# An antibody Fv against a MaoC-like domain-containing protein

Target, a MaoC-like domain-containing protein from Pseudomonadota: MTRAAELPPVAEQRMFTQAEFDRFGTLSGDRNPIHVDPAFAANTPFGATVAHGMLLFSALRALAARTWPGVALRQQDLMFPAPTYADEPVVLRLDPVAAEDGRSWRVTTRVVKPDGRLGVEGECVLVFPEER

Starting Fv, numbered sequentially along each chain: VH: QVQLVQSGSEVKKPGASVKVSCKASGYTFTKYAVSWVRQAPGQGLEWMGWIDQSKGRTKYGNNLQGRVTVTTDTSTATAYMEVRSLTSDDTAVYYCARSDPRGYDYGLDVWGQGTLVTVSS VL: DVVMTQSPLSLPVTLGQPASISCRSSQSVLLGADVSLLNWFQQRPGQSPRRLIYKASNRASGVPDRFSGSGSGTTFTLKISRVEAEDVGIYYCMQYFFFPFTFGQGTKVEIK

Co-folded model of the target and the binder:
Amino acid sequence: MTRAAELPPVAEQRMFTQAEFDRFGTLSGDRNPIHVDPAFAANTPFGATVAHGMLLFSALRALAARTWPGVALRQQDLMFPAPTYADEPVVLRLDPVAAEDGRSWRVTTRVVKPDGRLGVEGECVLVFPEER
Amino acid sequence: QVQLVQSGSEVKKPGASVKVSCKASGYTFTKYAVSWVRQAPGQGLEWMGWIDQSKGRTKYGNNLQGRVTVTTDTSTATAYMEVRSLTSDDTAVYYCARSDPRGYDYGLDVWGQGTLVTVSS
Amino acid sequence: DVVMTQSPLSLPVTLGQPASISCRSSQSVLLGADVSLLNWFQQRPGQSPRRLIYKASNRASGVPDRFSGSGSGTTFTLKISRVEAEDVGIYYCMQYFFFPFTFGQGTKVEIK
């Protein structure tokens, strides 16, 4: 018996630090100064460093893996409508939309900023392991 | 309807100052940034400066920073640009334009009708 | 200052035919994966500029689908699939990643 029919939404408070941006820049090789150089960022319209989109997505993937051990990702679309700043409090959200085929669920994946705008907007298909 | 309505044309002598107004309507004025852009006769567009009320920031073009001041009055939803020490090279149409600083679309989505400032002796 | 270079500066076109305008920045304006902070504007004769494209490839509200933008980083293109008489005017690219915001020189589109 899968849990697909009663899959609850998940939310987690999160705040990404400059140190996390710096580490992800090193790990990913994306050292665009908009992510890792506060003095550079101060001279852009953003005014402060912004998170890598993939860092934000990795946090959503980690939340899914912690919440539903063994779940696989079959499909993901992503948009990054607004910047997420260092030390900005956000909410990671996984909201199930519909069961697909018994073991699959369509789930919205979002990073919600304090003003209600989205740092990440997306949808995935999660495949749950066969009954354990 | 989102609108930016600018003050009327002005004729100034060299050495004078001009202050152009830009009244906003149809949106929450304090949530948006305002840029000022000018266009000399027959010439391209030049960004002059920006005020982002949401972050309390101002920025100016590098060639004009000493002579240009941008401000806002939130009680009247009006942005202002003042250019001091005018020369004939400052003859241009001056536009205000807004940006949403909360997303990635800072790109001047709504423009005022323009204000012609003529500097002549 | 980031220099924006448009080509061509003058573009006579035949009604109903495609038109293409290029824009090159002296520095990358790429923020992330596919987010380049570049806009295209249209200025019809005697009018204020009007935004056509934002973030390199997104049509602004109310812009006809014959307009499209493409490119990333330093090289960008505005295309008009079938030019109409109302498309006459001057087209500008603008980068807004760095202060000061900077425009290309403009491309004058005319019907021949």

No measurements enter this document; every structure and outcome is a computed prediction.

## Trial 1

Are VL G32S, D34G and F97Y likely to harm binding? No, they are predicted to help, and this design becomes the template, the best so far and the base for further swaps.

Positions 32 and 34 in CDR-L1 make no steady target contact before or after. In CDR-L3, Y97 keeps the old ring's packing on the target's T44 and F46 but trades I34 for F40. Tyrosine may suit this mixed polar and greasy patch, though the three swaps share the credit.

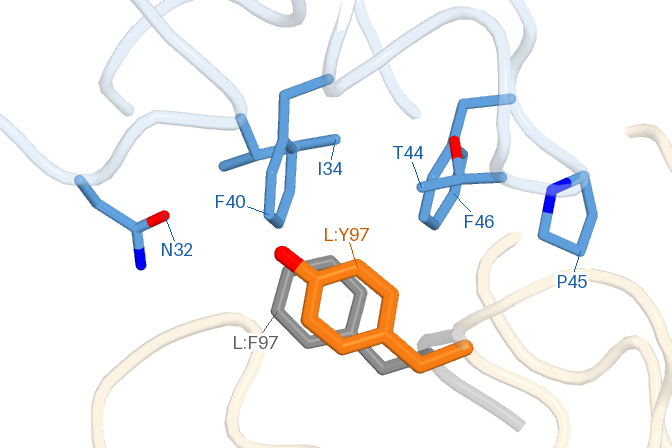
VL F97Y beside the target's I34, F40, T44 and F46, with the old side chain gray, the new one orange and target residues blue. Here and below, any dashes link polar atoms that lie close in one sampled model; the text goes by what most predictions agree on, which may be fewer bonds.

## Trial 2

Do VH K55R and G103N leave predicted binding intact? No, they impair it.

In CDR-H2, R55 keeps lysine's packing on the target's Y85 and adds hydrogen bonds to Y85 and the F46 backbone. In CDR-H3, N103, like glycine, only grazes the target. However, VH Y104 loses the target's P81 and VL L37 loses F46, so replacing the flexible glycine may disturb neighboring packing.

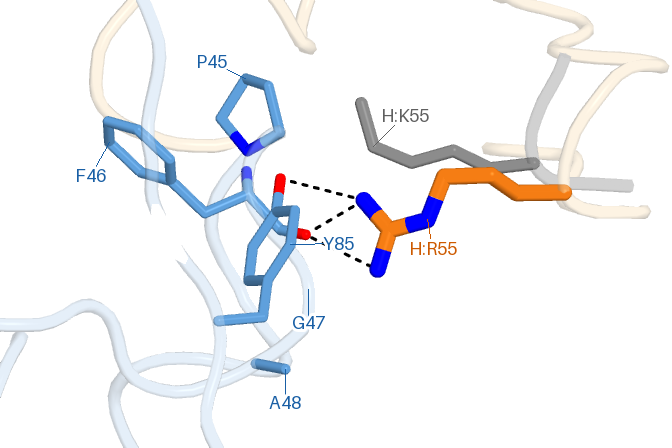
VH K55R with the target's F46 and Y85.

## Trial 3

Is the target expected to be bound less tightly after VH D100P with VL F98Y and F99Y? Yes, far less tightly.

P100 gives up aspartate's salt bridge to the target's R117 and may constrain CDR-H3. Y98 still rests on the target's F40, while Y99 packs on N43, T44 and P45 but loses the backbone hydrogen bonds to N43. New hydrogen bonds elsewhere apparently do not compensate.

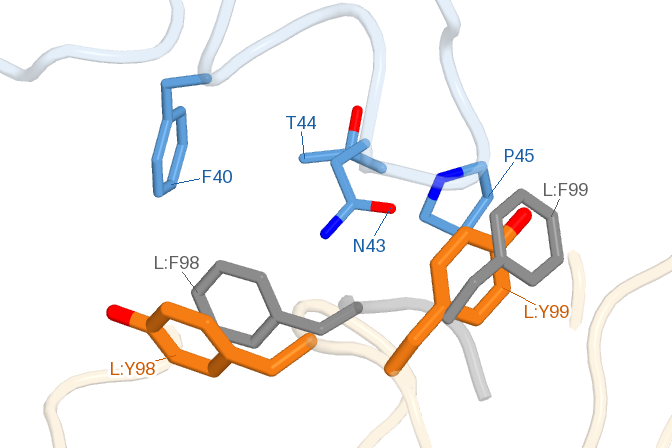
VL F98Y and F99Y with the target's F40, N43, T44 and P45.

## Trial 4

Do VH K55R and VL F99M sacrifice predicted binding strength? No, it is about the same, and the template stays.

R55 again hydrogen-bonds to the target's F46 and Y85. Flexible, nonpolar M99 covers the target's T44 and P45 as phenylalanine did and keeps one backbone bond to N43. Since R55 is tolerated here, G103N becomes the likelier liability in trial 2.

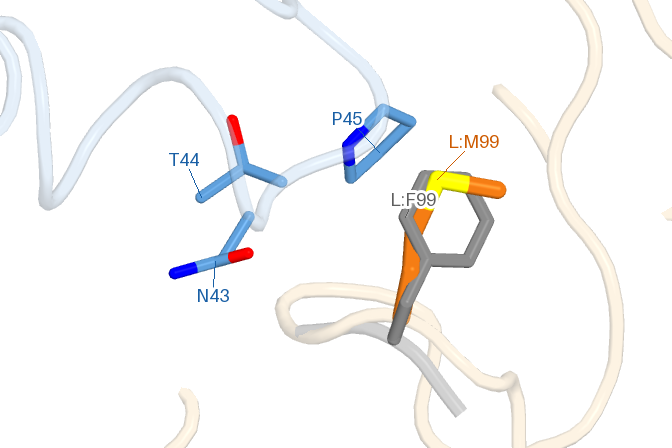
VL F99M with the target's N43, T44 and P45.

## Trial 5

How is predicted binding affected by VH R57Y with VL F99H and F101V? Very negatively.

R57 in CDR-H2 hydrogen-bonds to the backbone of the target's A42, T44 and P45, a job suited to arginine's several donors. Y57 makes no steady contact. H99 keeps much of the old packing, but the smaller V101 no longer reaches the target's P45. Both losses may matter.

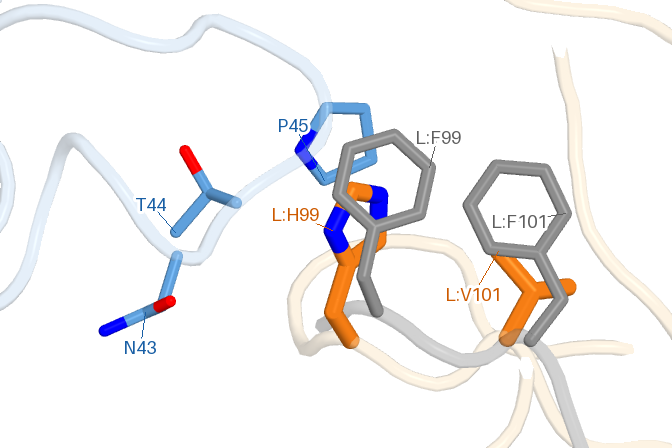
VL F99H and F101V with the target's N43, T44 and P45.

## Trial 6

Do VH Y104R and Y106F with VL Y97R confer improved recognition in the model? No, recognition worsens sharply.

R104 gains a hydrogen bond to the target's F80 backbone but leaves A82 and P83, while F106 preserves packing on P45 and F46. R97 only brushes the target where tyrosine lay against F40, T44 and F46. A charged side chain probably fits this largely aromatic patch poorly.

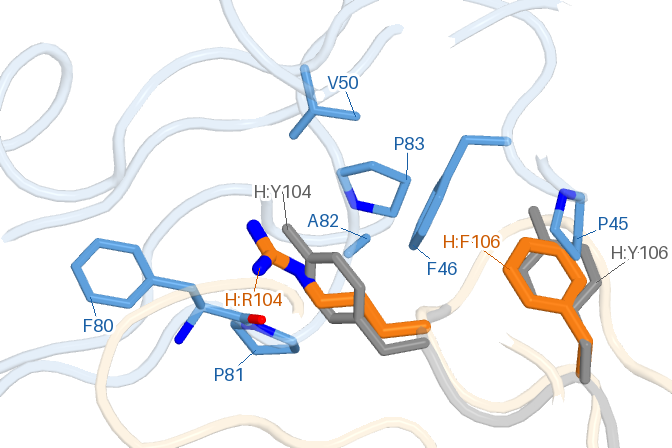
VH Y104R and Y106F with the target's P45, F46 and F80 to P83.

## Trial 7

Are VH G103H with VL Y97G and F99Q likely to harm binding? Yes, severely, according to the prediction.

The model cannot place this variant reliably, so its contacts are unknown. The swaps remove two rings that lay against the target's F40 to F46 stretch and add bulk at a CDR-H3 glycine; any could contribute.

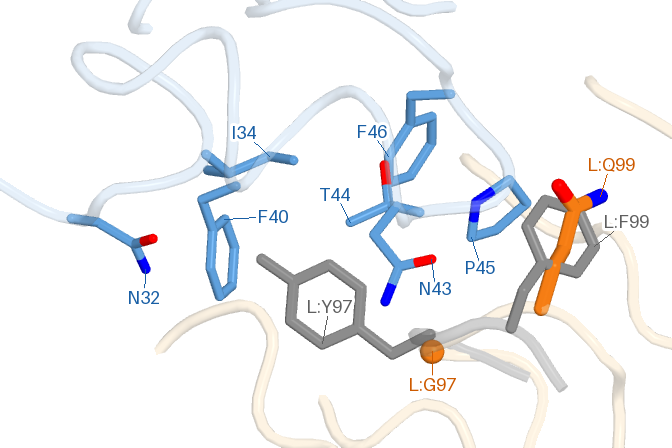
VL Y97G and F99Q with the target's F40 and N43 to F46.

## Trial 8

Do VH W50F with VL Y97G and F101K leave predicted binding intact? No, they weaken it.

Neither the smaller F50 nor the charged K101 keeps the old ring's contact with the target's P45. G97 has no side chain to cover the target's F40, T44 and F46. Other VL residues pick up T44, but apparently too much nonpolar packing is gone.

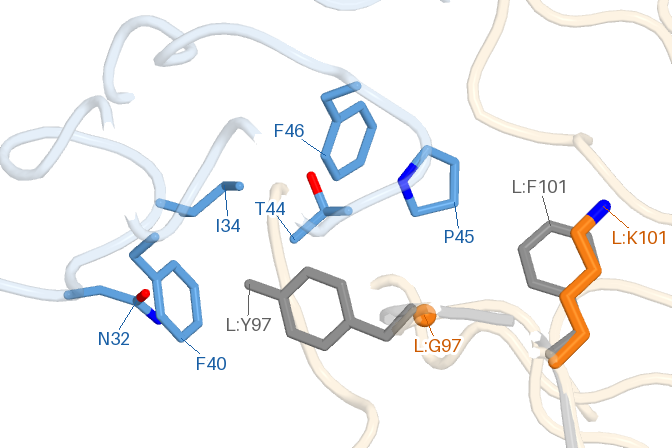
VL Y97G and F101K with the target's F40, T44, P45 and F46.

## Trial 9

Is the target expected to be bound less tightly after VH D100E and VL F98Y? No, about equally tightly, so the template stays.

The longer E100 loses the salt bridge and only skims the target's R117. Y98 keeps the ring contact with F40, and hydrogen bonds to the target's N32 and N43 appear elsewhere. Losing the bridge therefore seems insufficient to explain trial 3, leaving the proline itself or F99Y under suspicion.

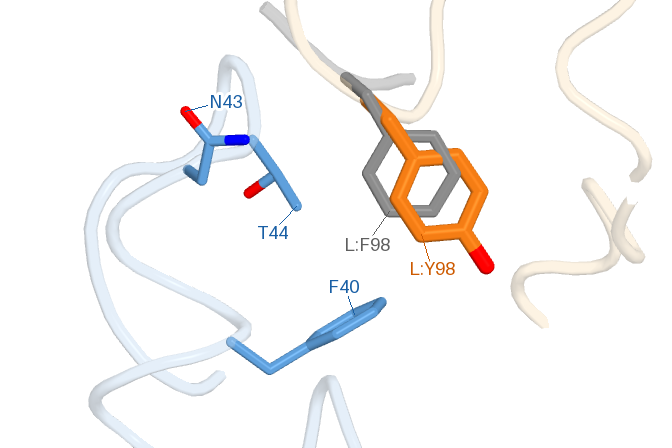
VL F98Y with the target's F40, N43 and T44.

## Trial 10

Do VH Y104K and Y106R sacrifice predicted binding strength? No, it is roughly preserved, and the template is unchanged.

K104 leaves the target's F46 and P81, keeps A82 and P83, and packs on F80 while bonding to its backbone. R106 retains packing on P45 and F46 and adds hydrogen bonds to the P45 backbone and Y85. Long chains with polar tips can apparently stand in for both rings.

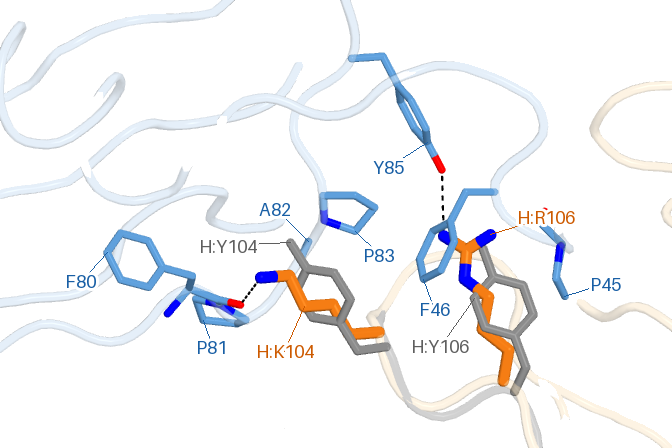
VH Y104K and Y106R with the target's P45, F46, F80 to P83 and Y85.

## Trial 11

How is predicted binding affected by VH R57N and R102L with VL F99L? It falls steeply.

L102 still packs on the target's R117 and removes a like-charge pairing, and L99 keeps most of phenylalanine's contacts. The short N57, however, loses all of arginine's bonds to the target's backbone, the likeliest cost.

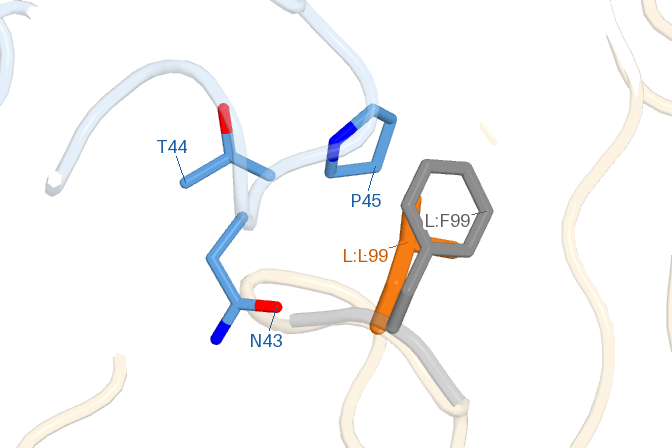
VL F99L with the target's N43, T44 and P45.

## Trial 12

Do VH K55E, R57Y and Y104W confer improved recognition in the model? No, recognition is much poorer.

W104 keeps tyrosine's packing and adds bonds to the target's F80 and P81 backbone. But E55 leaves the target's Y85, and Y57 retains only the bond to A42. Removing both positive CDR-H2 side chains probably outweighs any gain.

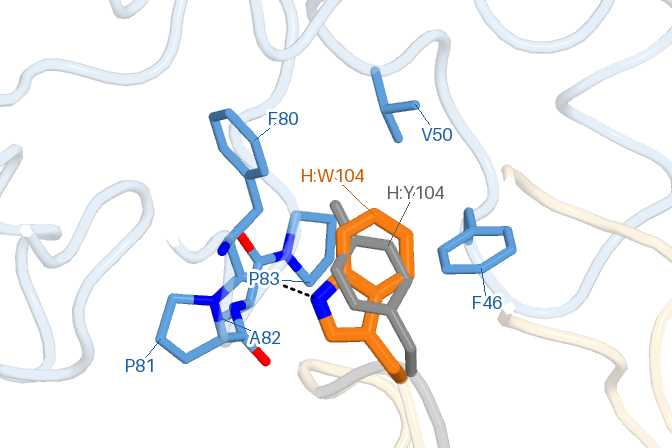
VH Y104W with the target's F46 and F80 to P83.

## Trial 13

Are VH R102E and G103N with VL Y97F likely to harm binding? Yes, they are predicted to be harmful.

E102 removes the like charge beside the target's R117 and hydrogen-bonds to Y85. F97 keeps tyrosine's packing and adds the target's I34, while N103 again makes only glancing contact. These contacts do not explain the decline, though G103N also features in trial 2.

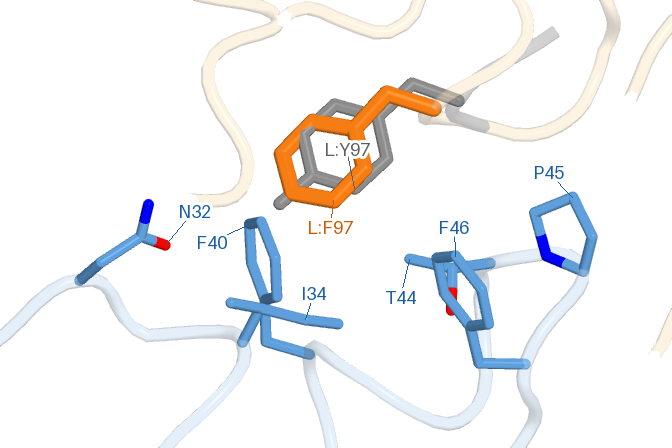
VL Y97F with the target's I34, F40, T44 and F46.

## Trial 14

Do VH Y104H and VL Y97R leave predicted binding intact? No, they impair it badly.

H104 preserves tyrosine's packing and adds a bond to the target's F80 backbone. R97 hydrogen-bonds to the target's N32 but abandons F40, T44 and F46. As in trial 6, losing the ring at VL 97 looks the likelier cause.

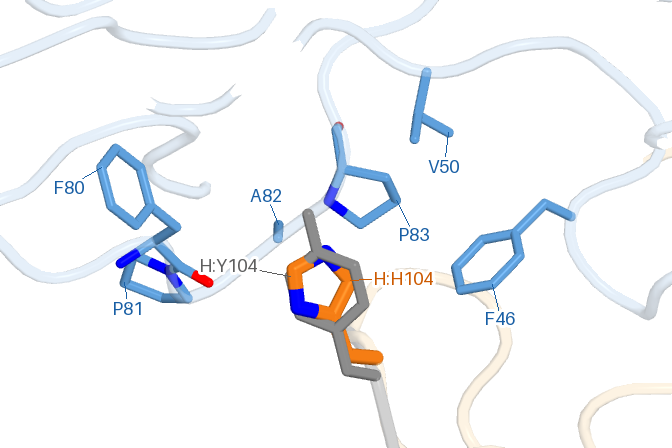
VH Y104H with the target's F46 and F80 to P83.

## Trial 15

Is the target expected to be bound less tightly after VH R57L with VL Y97N and F101Y? Yes, much less tightly.

Y101 keeps a ring on the target's P45, but neither L57 nor N97 makes steady contact. Leucine cannot donate arginine's hydrogen bonds, and asparagine lacks tyrosine's broad packing surface.

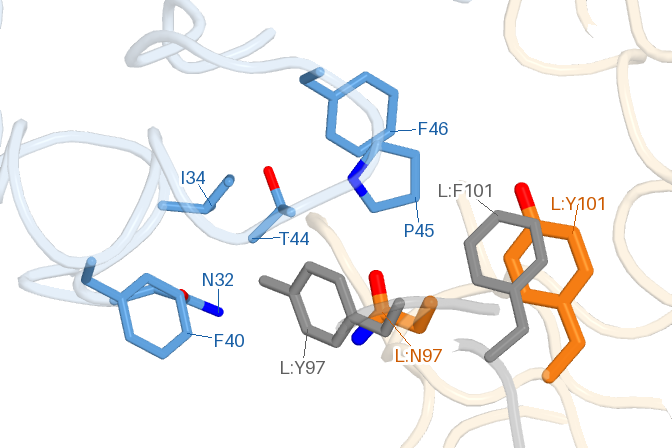
VL Y97N and F101Y with the target's F40, T44, P45 and F46.

## Trial 16

Do VH Y106K and VL F101L sacrifice predicted binding strength? No, strength improves, and this design becomes the template.

K106 leaves the target's P45 and F46 and only grazes R117, while L101 has little contact with P45. Elsewhere, hydrogen bonds form from VH K55 to the target's F46 backbone, from the VH P101 backbone to Y85, and between the backbones of VH Y104 and the target's P81. The gain may come from the interface resettling, and neither swap can be credited alone.

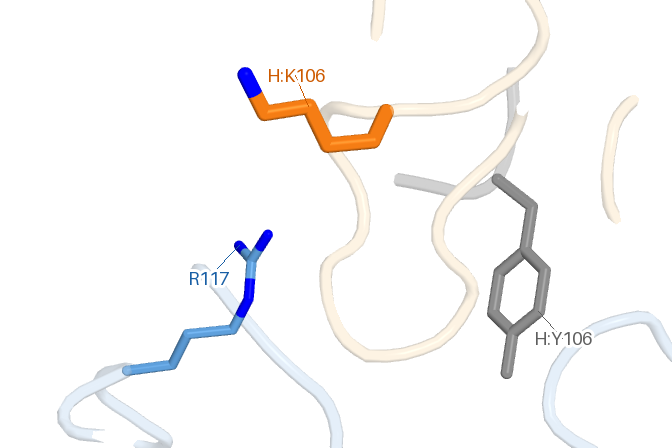
VH Y106K with the target's R117, the old binder laid onto the new pose.

## The best design

The best design carries VL G32S, D34G, F97Y and F101L with VH Y106K. It is predicted to bind far better than the start, with a confidently modelled interface.

Its sequence: VH: QVQLVQSGSEVKKPGASVKVSCKASGYTFTKYAVSWVRQAPGQGLEWMGWIDQSKGRTKYGNNLQGRVTVTTDTSTATAYMEVRSLTSDDTAVYYCARSDPRGYDKGLDVWGQGTLVTVSS VL: DVVMTQSPLSLPVTLGQPASISCRSSQSVLLSAGVSLLNWFQQRPGQSPRRLIYKASNRASGVPDRFSGSGSGTTFTLKISRVEAEDVGIYYCMQYYFFPLTFGQGTKVEIK

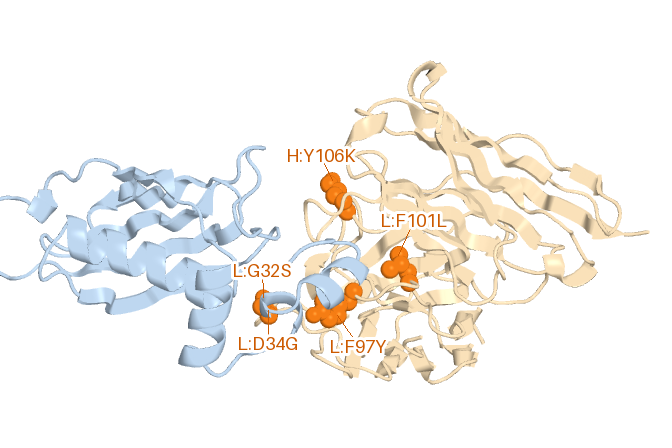
The whole final complex, with the target pale blue, the binder pale orange and side chains that differ from the start as orange spheres.

## What the target wants

The predictions favor a binder that holds the target's F40 to F46 stretch with both hydrogen bonds and nonpolar packing. Keep arginine at VH 57 for the backbone bonds and an aromatic ring at VL 97, where tyrosine finally packs on the target's I34 and bonds to N32. Every design lacking either fares worse, though always alongside other swaps.

VH W50 and VL F98 and F99 supply packing on the target's F40 and P45, with tyrosine tolerated at 98 and methionine at 99. VH 55 suits lysine or arginine. VH Y104 covers the target's F80 to P83, though lysine can serve, and VH D100 and D105 pair with the target's R117. Rings are dispensable at VH 106 and VL 101, where lysine and leucine are favored together.

The predictions argue against replacing VH G103, putting proline at VH 100, or trading the ring at VL 97 for a small or charged residue.